What does this binder cover? It covers a two-part surface, where the edges of β-strands lie beside a helix that offers greasy side chains with polar and positively charged neighbours. The target is the Arm DNA-binding domain-containing protein from Bacteroidales, possibly a single domain of it. The binder is a nanobody that reaches this surface almost entirely through its long third loop, CDR3. Every structure and every binding effect described here is computed, not measured; the effects are plausible, but they remain predictions.

Residue numbers count straight along each chain as shown.

Target sequence: MATIKVKFRASSVEMKEGSLYYQVIHNRLARQVHTGYKLFPSEWDAGISEIVMDSGTEGGRRNYLLSVKTALAENLSRLRSIIAQQGCF
Starting nanobody sequence: DVQLVESGGGLVNPGGSLRLSCAASGRTFSIKYMGWFRQAPGKEREFVVAINSGGSTHDAVSLEGRFTISRDNAKNTVYLQINSLRPEDTAVYYCASTQFELDDPAGQMILYEYWGQGTLVTVSS

Co-folded model of the target and the binder:
Amino acid sequence: MATIKVKFRASSVEMKEGSLYYQVIHNRLARQVHTGYKLFPSEWDAGISEIVMDSGTEGGRRNYLLSVKTALAENLSRLRSIIAQQGCF
Amino acid sequence: DVQLVESGGGLVNPGGSLRLSCAASGRTFSIKYMGWFRQAPGKEREFVVAINSGGSTHDAVSLEGRFTISRDNAKNTVYLQINSLRPEDTAVYYCASTQFELDDPAGQMILYEYWGQGTLVTVSS
């Protein structure tokens, strides 16, 4: 059985965006799939694993974050589907 | 969807060379990795080599550099060059692809979405 979680890795450079990735745990080993999406740490809630937007998030940044949220969900579903198909072999 | 078709397998003498081809069609623009796997009789399918869309390659260290992947983007085709063939290289060779940017293309076989039918390579003893 494999499980997939969305994770965020903050940049070591202060004030720089960090990276979103999928953590895939299969056969008790954790491996990663890169998304290419970047967030500031204030835009990620690690406790619930969700992108967050506050009242100060408007315009183009809000549109970007909404698009990332949509793409994350779509790709997560696709990854889970691939694993389910392979698990039937 | 992506379709993969392997060709080029056959019977070869030890020490010989062989080039396998894998032609991709369909949604080829989405491919992030293409790779070669093999399955010898009675053994599990194992990773051979992969290439990402940027041209970086990853190979199994145990194969001692005898297996080289290359890509022809104009033809949406990857090639597997096998040199210094040994009887232990006898296997069905499979081409596989994924749209995901894998951190470990060798260890994440479960995430390869599309697979070819396989092509048999037999090295005479």

On the target, the strands supply V24, H26, R31, Q32, V33 and H34, and the helix supplies N75, R78, L79, I82, I83 and Q86. On the binder, F100 is buried among V33, N75, R78, L79 and I82, while L111 sits against L79 and I83. D104 forms a salt bridge with R31, and E101 and D103 pair backbone to backbone with H34 and Q32. Each candidate below alters the working design, which at first is the starting nanobody.

Problem: The first candidate combines two mutations, L102->A and L111->F. Binder L102 only grazes target Q32 and V33, whereas L111 packs against L79 and I83. Can a smaller residue at 102 and an aromatic ring at 111 serve this surface?

Solution: The candidate is expected to be a much weaker binder, so the working design stays as it is. F111 leaves the helix for V24, R31 and V33, and A102 rests on V33. Binder D103 loses its contacts with the H34 side chain, and Q108 loses its hydrogen bond to the Q32 backbone. The bulkier ring may fit poorly beside the helix, but the paired mutations cannot be separated.

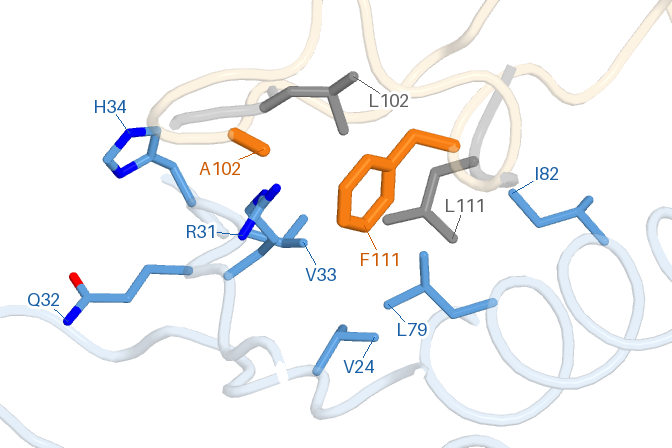
Close-up of L102->A and L111->F, with old side chains gray, new ones orange, and target residues V24, R31, Q32, V33, H34, L79 and I82 blue. Dashes in these pictures mark polar contacts in a single prediction; the text follows the consensus of the predictions, so the two can differ.

Problem: Now L102->H is tried alone. The leucine has only light contact with target Q32 and V33. Does a polar ring do better there?

Solution: Predicted binding is greatly reduced, and the mutation is dropped. The model no longer settles on a reliable placement, so there are no new contacts to read. Histidine is more polar than leucine, which may suit this spot poorly, light as the original contact is.

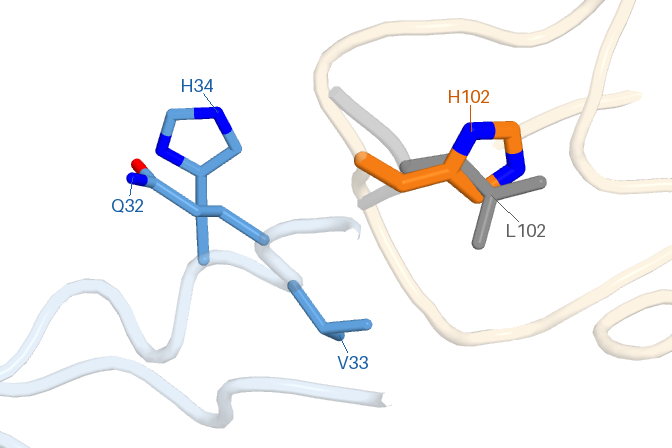
Close-up of L102->H, with target residues Q32, V33 and H34.

Problem: Y112->F removes a single hydroxyl group. Binder Y112 holds target Q86 through its backbone, not its side chain. Does the hydroxyl matter?

Solution: This mutation is expected to hurt, and Y112 stays. The backbone hydrogen bond to Q86 survives, while the D103 side chain trades its hydrogen bond with H34 for one to the Q32 backbone. These contacts do not clearly explain the loss.

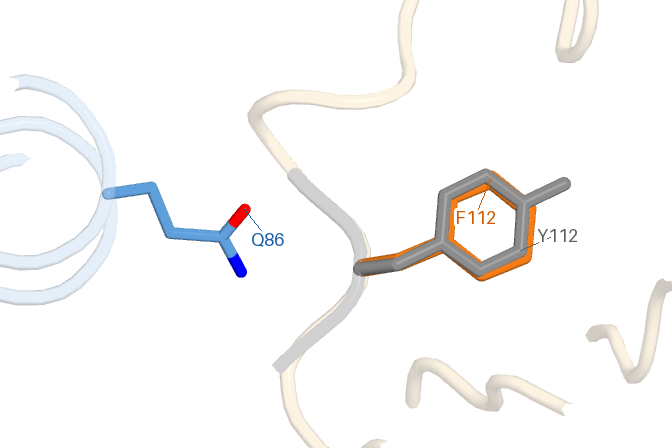
Close-up of Y112->F, with target residue Q86.

Problem: Two neighbours change together: L111->R and Y112->H. L111 packs against target L79 and I83, and Y112 makes its backbone hydrogen bond to Q86. Can this end of the loop accept a positive charge and a smaller ring?

Solution: The modelled interface deteriorates badly, and neither mutation is kept. No dependable pose remains for either residue. A charged arginine is probably a poor match for the greasy L79 and I83, though the change at 112 may share the blame.

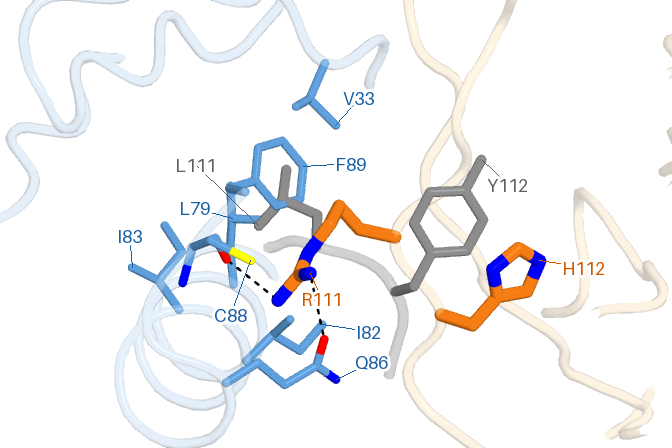
Close-up of L111->R and Y112->H, with target residues V33, L79, I82, I83, Q86, C88 and F89.

Problem: Q108->E swaps a neutral side chain for an acidic one of similar size. Q108 lies against target R31 and hydrogen-bonds to the Q32 backbone. With a positive charge so near, does a negative one help?

Solution: Predicted affinity decreases sharply, and Q108 remains. The complex loses its well-defined placement, so no salt bridge with R31 can be claimed. One possible reason is crowding of like charges, since binder D104 already pairs with that arginine.

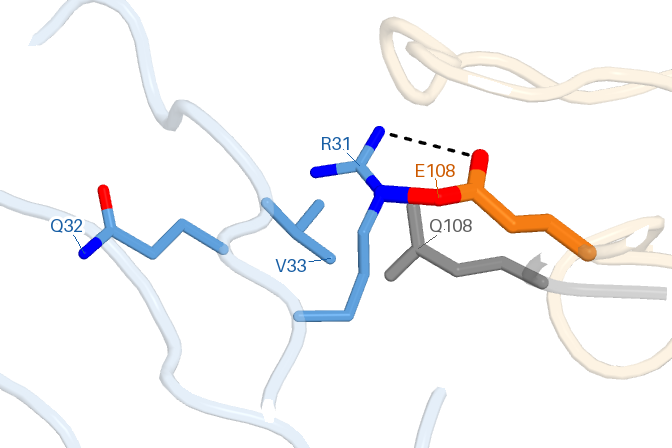
Close-up of Q108->E, with target residues R31, Q32 and V33.

Problem: The next candidate carries Q99->S and E101->D. Q99 is just within reach of target R78. E101 packs on H34 and pairs with it backbone to backbone. What do two shorter side chains do here?

Solution: Predicted binding is improved, and both mutations enter the working design. S99 now hydrogen-bonds to R78, while D101 keeps both of its predecessor's contacts with H34. The new polar contact is a likely contributor, but this candidate alone cannot divide the gain between the two.

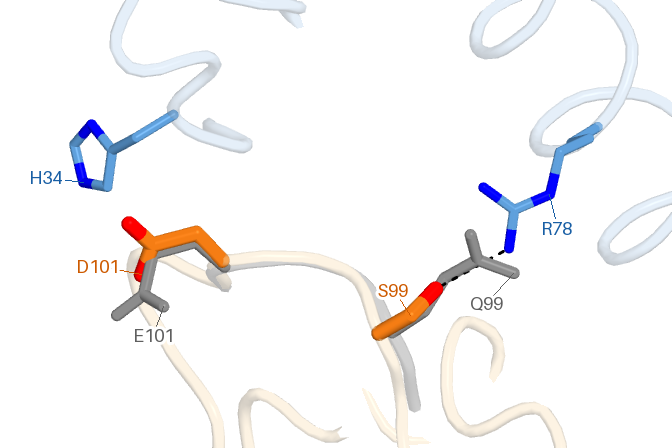
Close-up of Q99->S and E101->D, with target residues H34 and R78.

Problem: L111->W places the largest aromatic side chain where leucine packs on target L79 and I83. Is more greasy surface better?

Solution: It is expected to be a far weaker binder, and L111 is retained. The model finds no trustworthy position for the tryptophan. Its size is the probable difficulty, as leucine already fills the space beside those two helix residues.

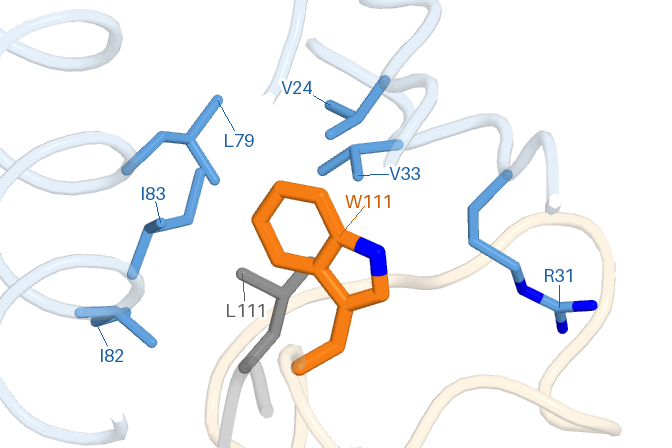
Close-up of L111->W, with target residues V24, R31, V33, L79, I82 and I83.

Problem: I110->K exchanges a greasy side chain for a long, positively charged one. In the working design, I110 touches target H26, I83 and Q86. Can lysine find a partner here?

Solution: It finds one, yet predicted affinity decreases, and I110 stays. K110 hydrogen-bonds to the Q86 backbone and still packs on Q86, but contact with H26 and I83 is gone. The polar gain probably does not repay the lost packing.

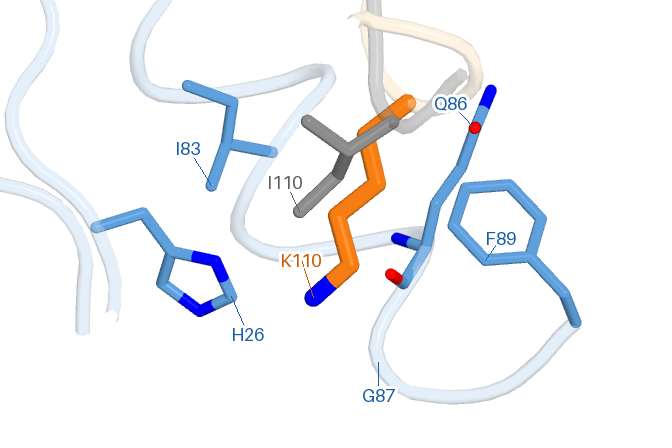
Close-up of I110->K, with target residues H26, I83, Q86, G87 and F89.

Problem: D101->E restores the starting residue at 101 while leaving S99 in place. D101 packs on target H34 and shares a backbone pairing with it. Does one extra carbon in the side chain matter?

Solution: The modelled interface deteriorates, so D101 is kept. E101 makes the same listed contacts with H34, which therefore do not explain the difference. The comparison does suggest that aspartate contributes to the earlier gain, at least alongside S99.

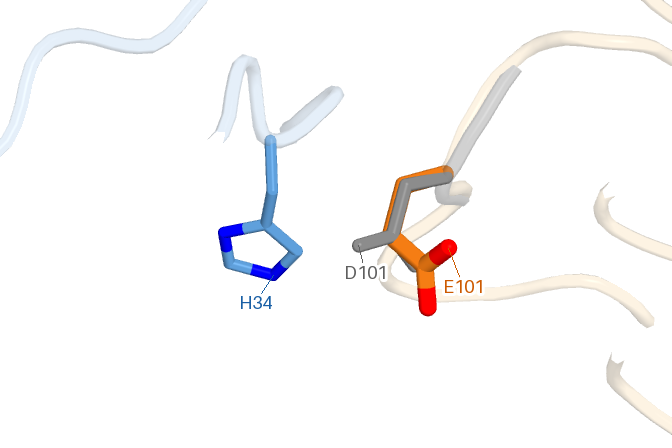
Close-up of D101->E, with target residue H34.

Problem: G107->R gives the smallest residue a long, positive side chain. G107 comes only slightly into contact with target R31. What happens when this point of the loop grows?

Solution: Predicted binding is reduced by a wide margin, and the glycine remains. The whole pose moves and R107 has no stable partner. D101 loses H34, F100 loses V33, and L102 and D103 turn to T35 and G36 instead. Repulsion between the new arginine and R31 is a reasonable suspicion.

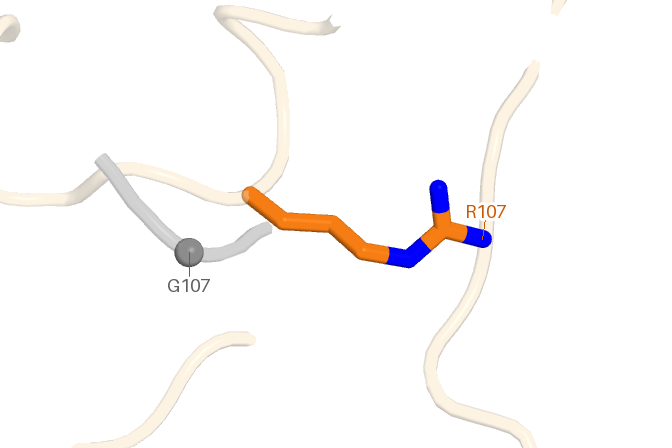
Close-up of G107->R, with the old binder laid onto the new pose; no target residue is close enough to be drawn.

Problem: G107->E tests the opposite charge at the same place, again next to target R31. Does an acid succeed there?

Solution: It is still expected to hurt, though less severely than arginine, and G107 stays. E107 does pack on R31. That extra contact is evidently not enough in the model, perhaps because any large side chain is unwelcome at this position.

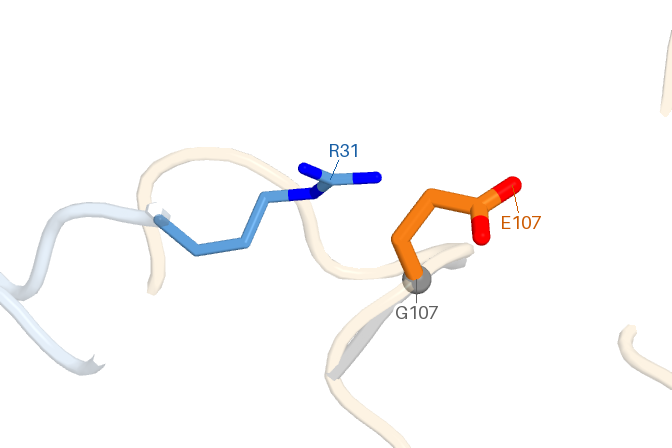
Close-up of G107->E, with target residue R31.

Problem: D101->N and M109->Y arrive together. D101 packs on and pairs with target H34, while M109 has marginal contact with Q86. Can the loop give up a charge at one site and take a larger ring at the other?

Solution: Predicted affinity falls steeply, and neither mutation is carried forward. N101 keeps its H34 contacts and Y109 gains little at Q86. Elsewhere, D104 loses its salt bridge with R31, and L111 leaves L79 for V24 and V33. Losing that charge pairing probably costs binding, but which mutation causes it is unclear.

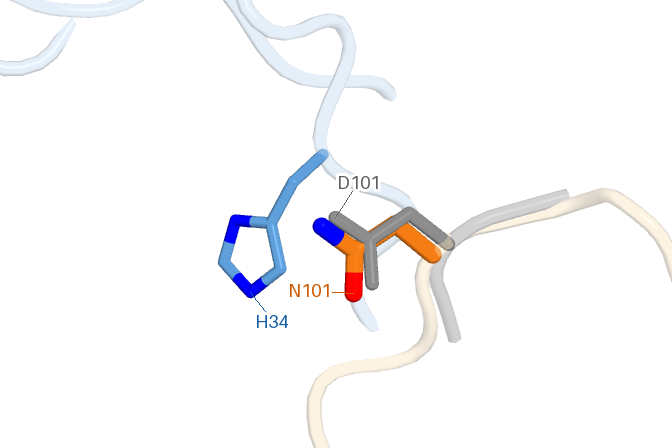
Close-up of D101->N, from the candidate that also carries M109->Y, with target residue H34.

Problem: L111->G strips the side chain from the residue that packs on target L79 and I83. How much depends on that leucine?

Solution: A great deal, it seems: the candidate is expected to be a far weaker binder, and L111 stays. No reliable pose is left. Glycine offers no side chain to cover the greasy helix residues, which is the likeliest reason.

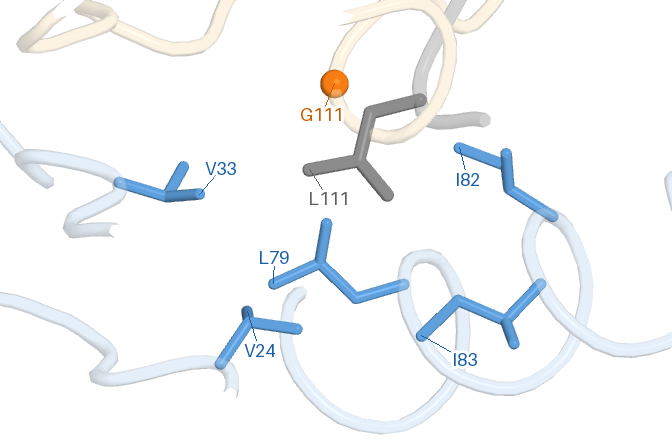
Close-up of L111->G, with target residues V24, V33, L79, I82 and I83.

Problem: L102->R and D104->E change together. L102 lightly touches target Q32, V33 and H34, and D104 packs on R31 and holds it in a salt bridge. Can a new positive charge and a longer acid be absorbed?

Solution: The modelled interface is far poorer, and both mutations are rejected. The loop shifts: R102 pairs with the G36 backbone and packs on Y37, while E104 moves to H34, T35 and G36. The D104 salt bridge with R31 disappears, as do D101's contacts with H34. Losing the charge pair likely hurts, though the two mutations cannot be told apart.

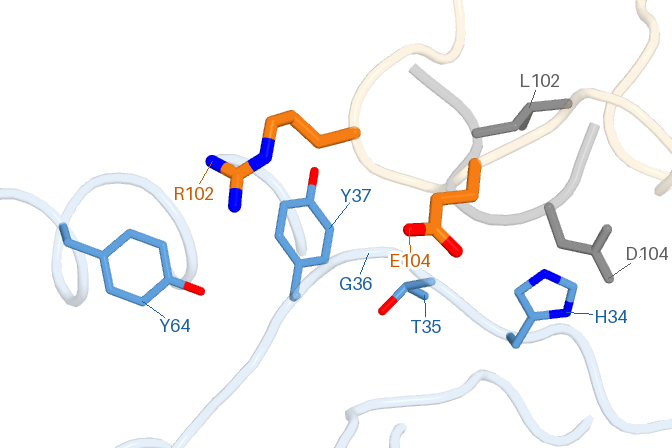
Close-up of L102->R and D104->E, with the old binder laid onto the new pose and target residues H34, T35, G36, Y37 and Y64.

Problem: I110->Y replaces a greasy side chain with a larger aromatic one. I110 packs on target H26, I83 and Q86. Does a ring suit this mixed patch?

Solution: The mutation is expected to help, and Y110 joins the working design. It packs on V24, H26 and I83, giving up Q86, and binder W115 now touches target F89. The broader aromatic surface probably covers this patch better.

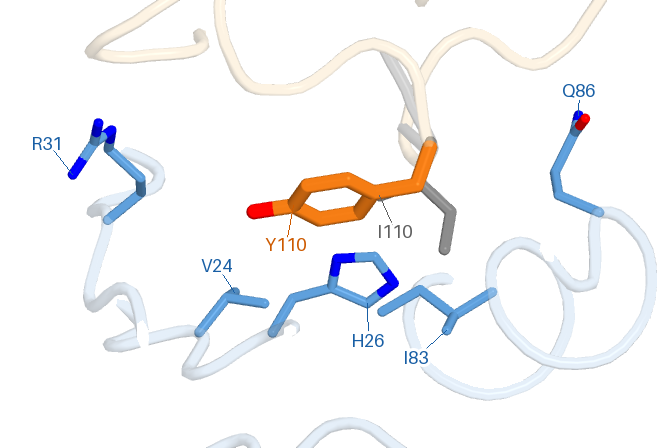
Close-up of I110->Y, with target residues V24, H26, R31, I83 and Q86.

Problem: D101->L removes the acid at 101 in favour of a greasy side chain. D101 packs on target H34 and pairs with its backbone. Would leucine do as well?

Solution: It is expected to be a weaker binder, and D101 remains. L101 reproduces both H34 contacts, so they again leave the drop unexplained. Loss of the negative charge may matter, but glutamate kept that charge and also did worse.

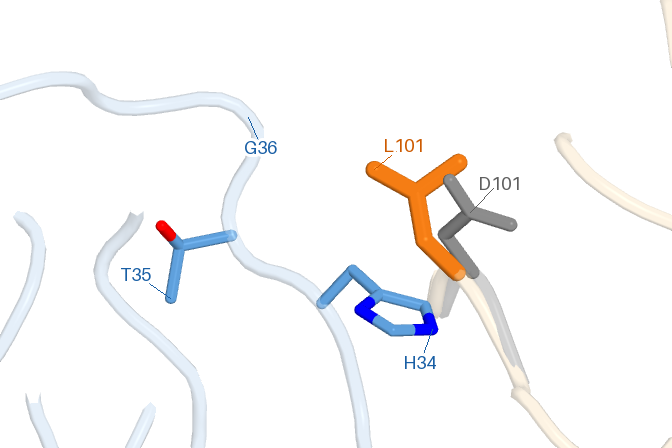
Close-up of D101->L, with target residues H34, T35 and G36.

Problem: Q108->Y puts an aromatic ring over target R31, where Q108 now packs without its former hydrogen bond to Q32. Is this a good place for tyrosine?

Solution: Predicted binding is much reduced, and Q108 stays. Y108 still packs on R31 and even hydrogen-bonds to the Q32 backbone, while D103 loses its side-chain hydrogen bond to H34. The bulk of the ring may be the trouble, but the contacts do not settle it.

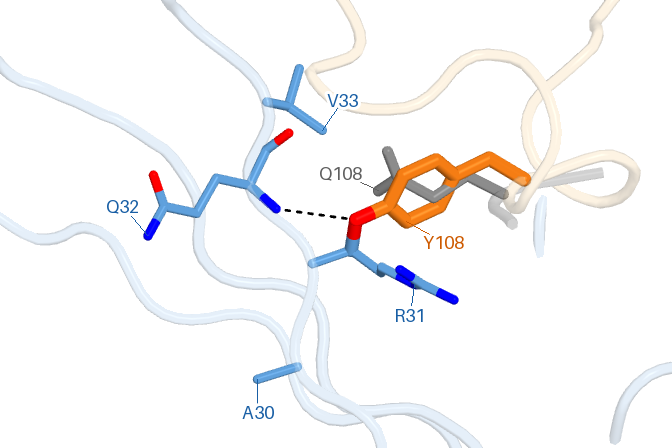
Close-up of Q108->Y, with target residues A30, R31, Q32 and V33.

Problem: Q108->M offers a flexible, uncharged and less polar side chain at the same site, against target R31. How does it compare with glutamine?

Solution: Predicted affinity increases, and M108 enters the working design. It keeps the packing on R31. D103's side chain switches its hydrogen bond from H34 to the Q32 backbone, and L111 adds contact with I82. A slim, greasy side chain may simply suit this position better.

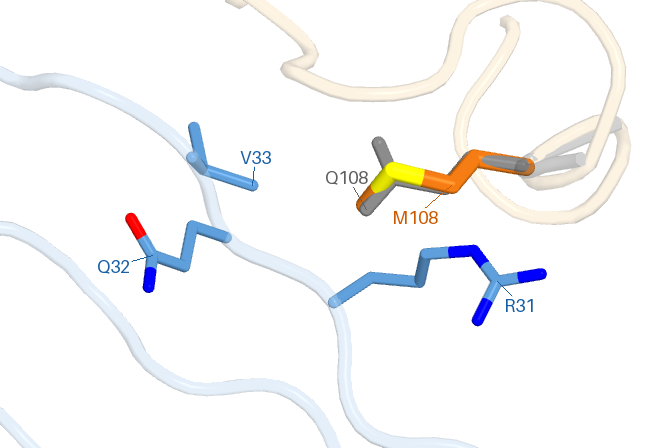
Close-up of Q108->M, with target residues R31, Q32 and V33.

Problem: F100->T shrinks the residue that packs on target V33, N75, R78, L79 and I82. Can a small, partly polar side chain hold that place?

Solution: Predicted binding drops heavily, and F100 is kept. The model gives no firm placement for T100. Threonine is too small to replace the ring's broad greasy contact, the probable cause of the loss.

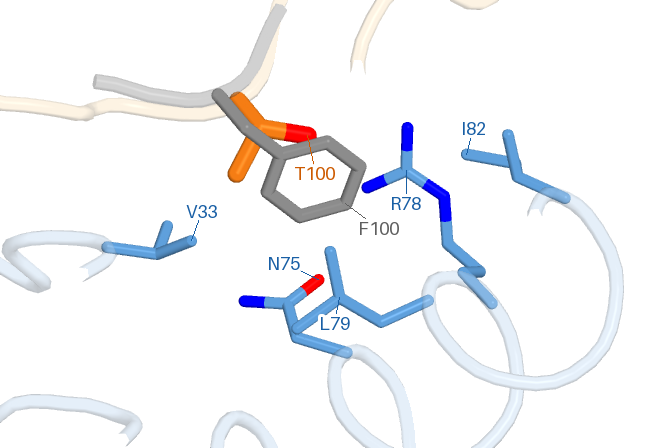
Close-up of F100->T, with the variant laid onto the earlier design's pose and target residues V33, N75, R78, L79 and I82.

Which design finishes best? It is the working design carrying Q99->S, E101->D, I110->Y and Q108->M, and it is expected to be a far stronger binder than the starting nanobody. Its modelled interface is well defined and also shows binder E113 in a salt bridge with target R78.

Final nanobody sequence: DVQLVESGGGLVNPGGSLRLSCAASGRTFSIKYMGWFRQAPGKEREFVVAINSGGSTHDAVSLEGRFTISRDNAKNTVYLQINSLRPEDTAVYYCASTSFDLDDPAGMMYLYEYWGQGTLVTVSS

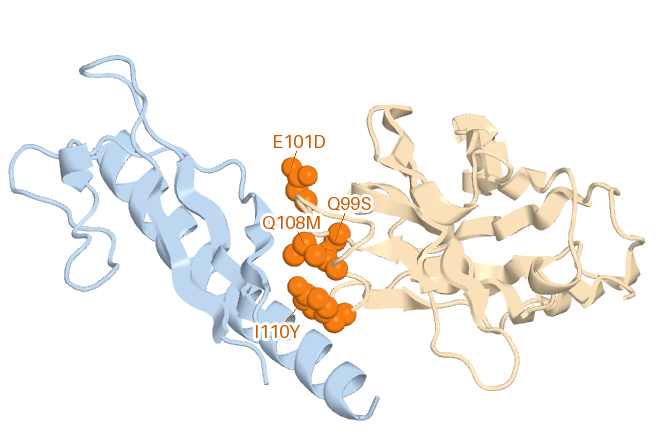
The whole final complex, with the target pale blue, the binder pale orange, and the side chains that differ from the start shown as orange spheres.

What does this target want from a binder? The predictions favor a greasy core against the helix: phenylalanine at 100 and leucine at 111. Threonine at 100, and glycine or tryptophan at 111, each did much worse alone; phenylalanine and arginine at 111 also failed, but only in combination with other mutations. At 110, an aromatic tyrosine is preferred to isoleucine, and lysine is worse than isoleucine.

Around that core, the polar positions are particular. Aspartate is the best residue tried at 101, although its contacts do not show why, and asparagine was tested only beside another mutation. Serine at 99 gains a hydrogen bond to target R78, but its own share of the benefit was never isolated. D104 is worth keeping for its salt bridge with target R31, with the caution that its replacement was tested only in a pair. At 108, methionine is favored over glutamine, while glutamate and tyrosine are much worse.

What should be avoided? The predictions speak against side chains at 107, where both charged replacements of glycine hurt, and against replacing L102, where histidine alone was costly. Y112 also seems best left alone, since even losing its hydroxyl is expected to weaken binding. The broader lesson is that an added contact is no guarantee: K110, E107 and Y108 each gained one, and each was still predicted to bind less well.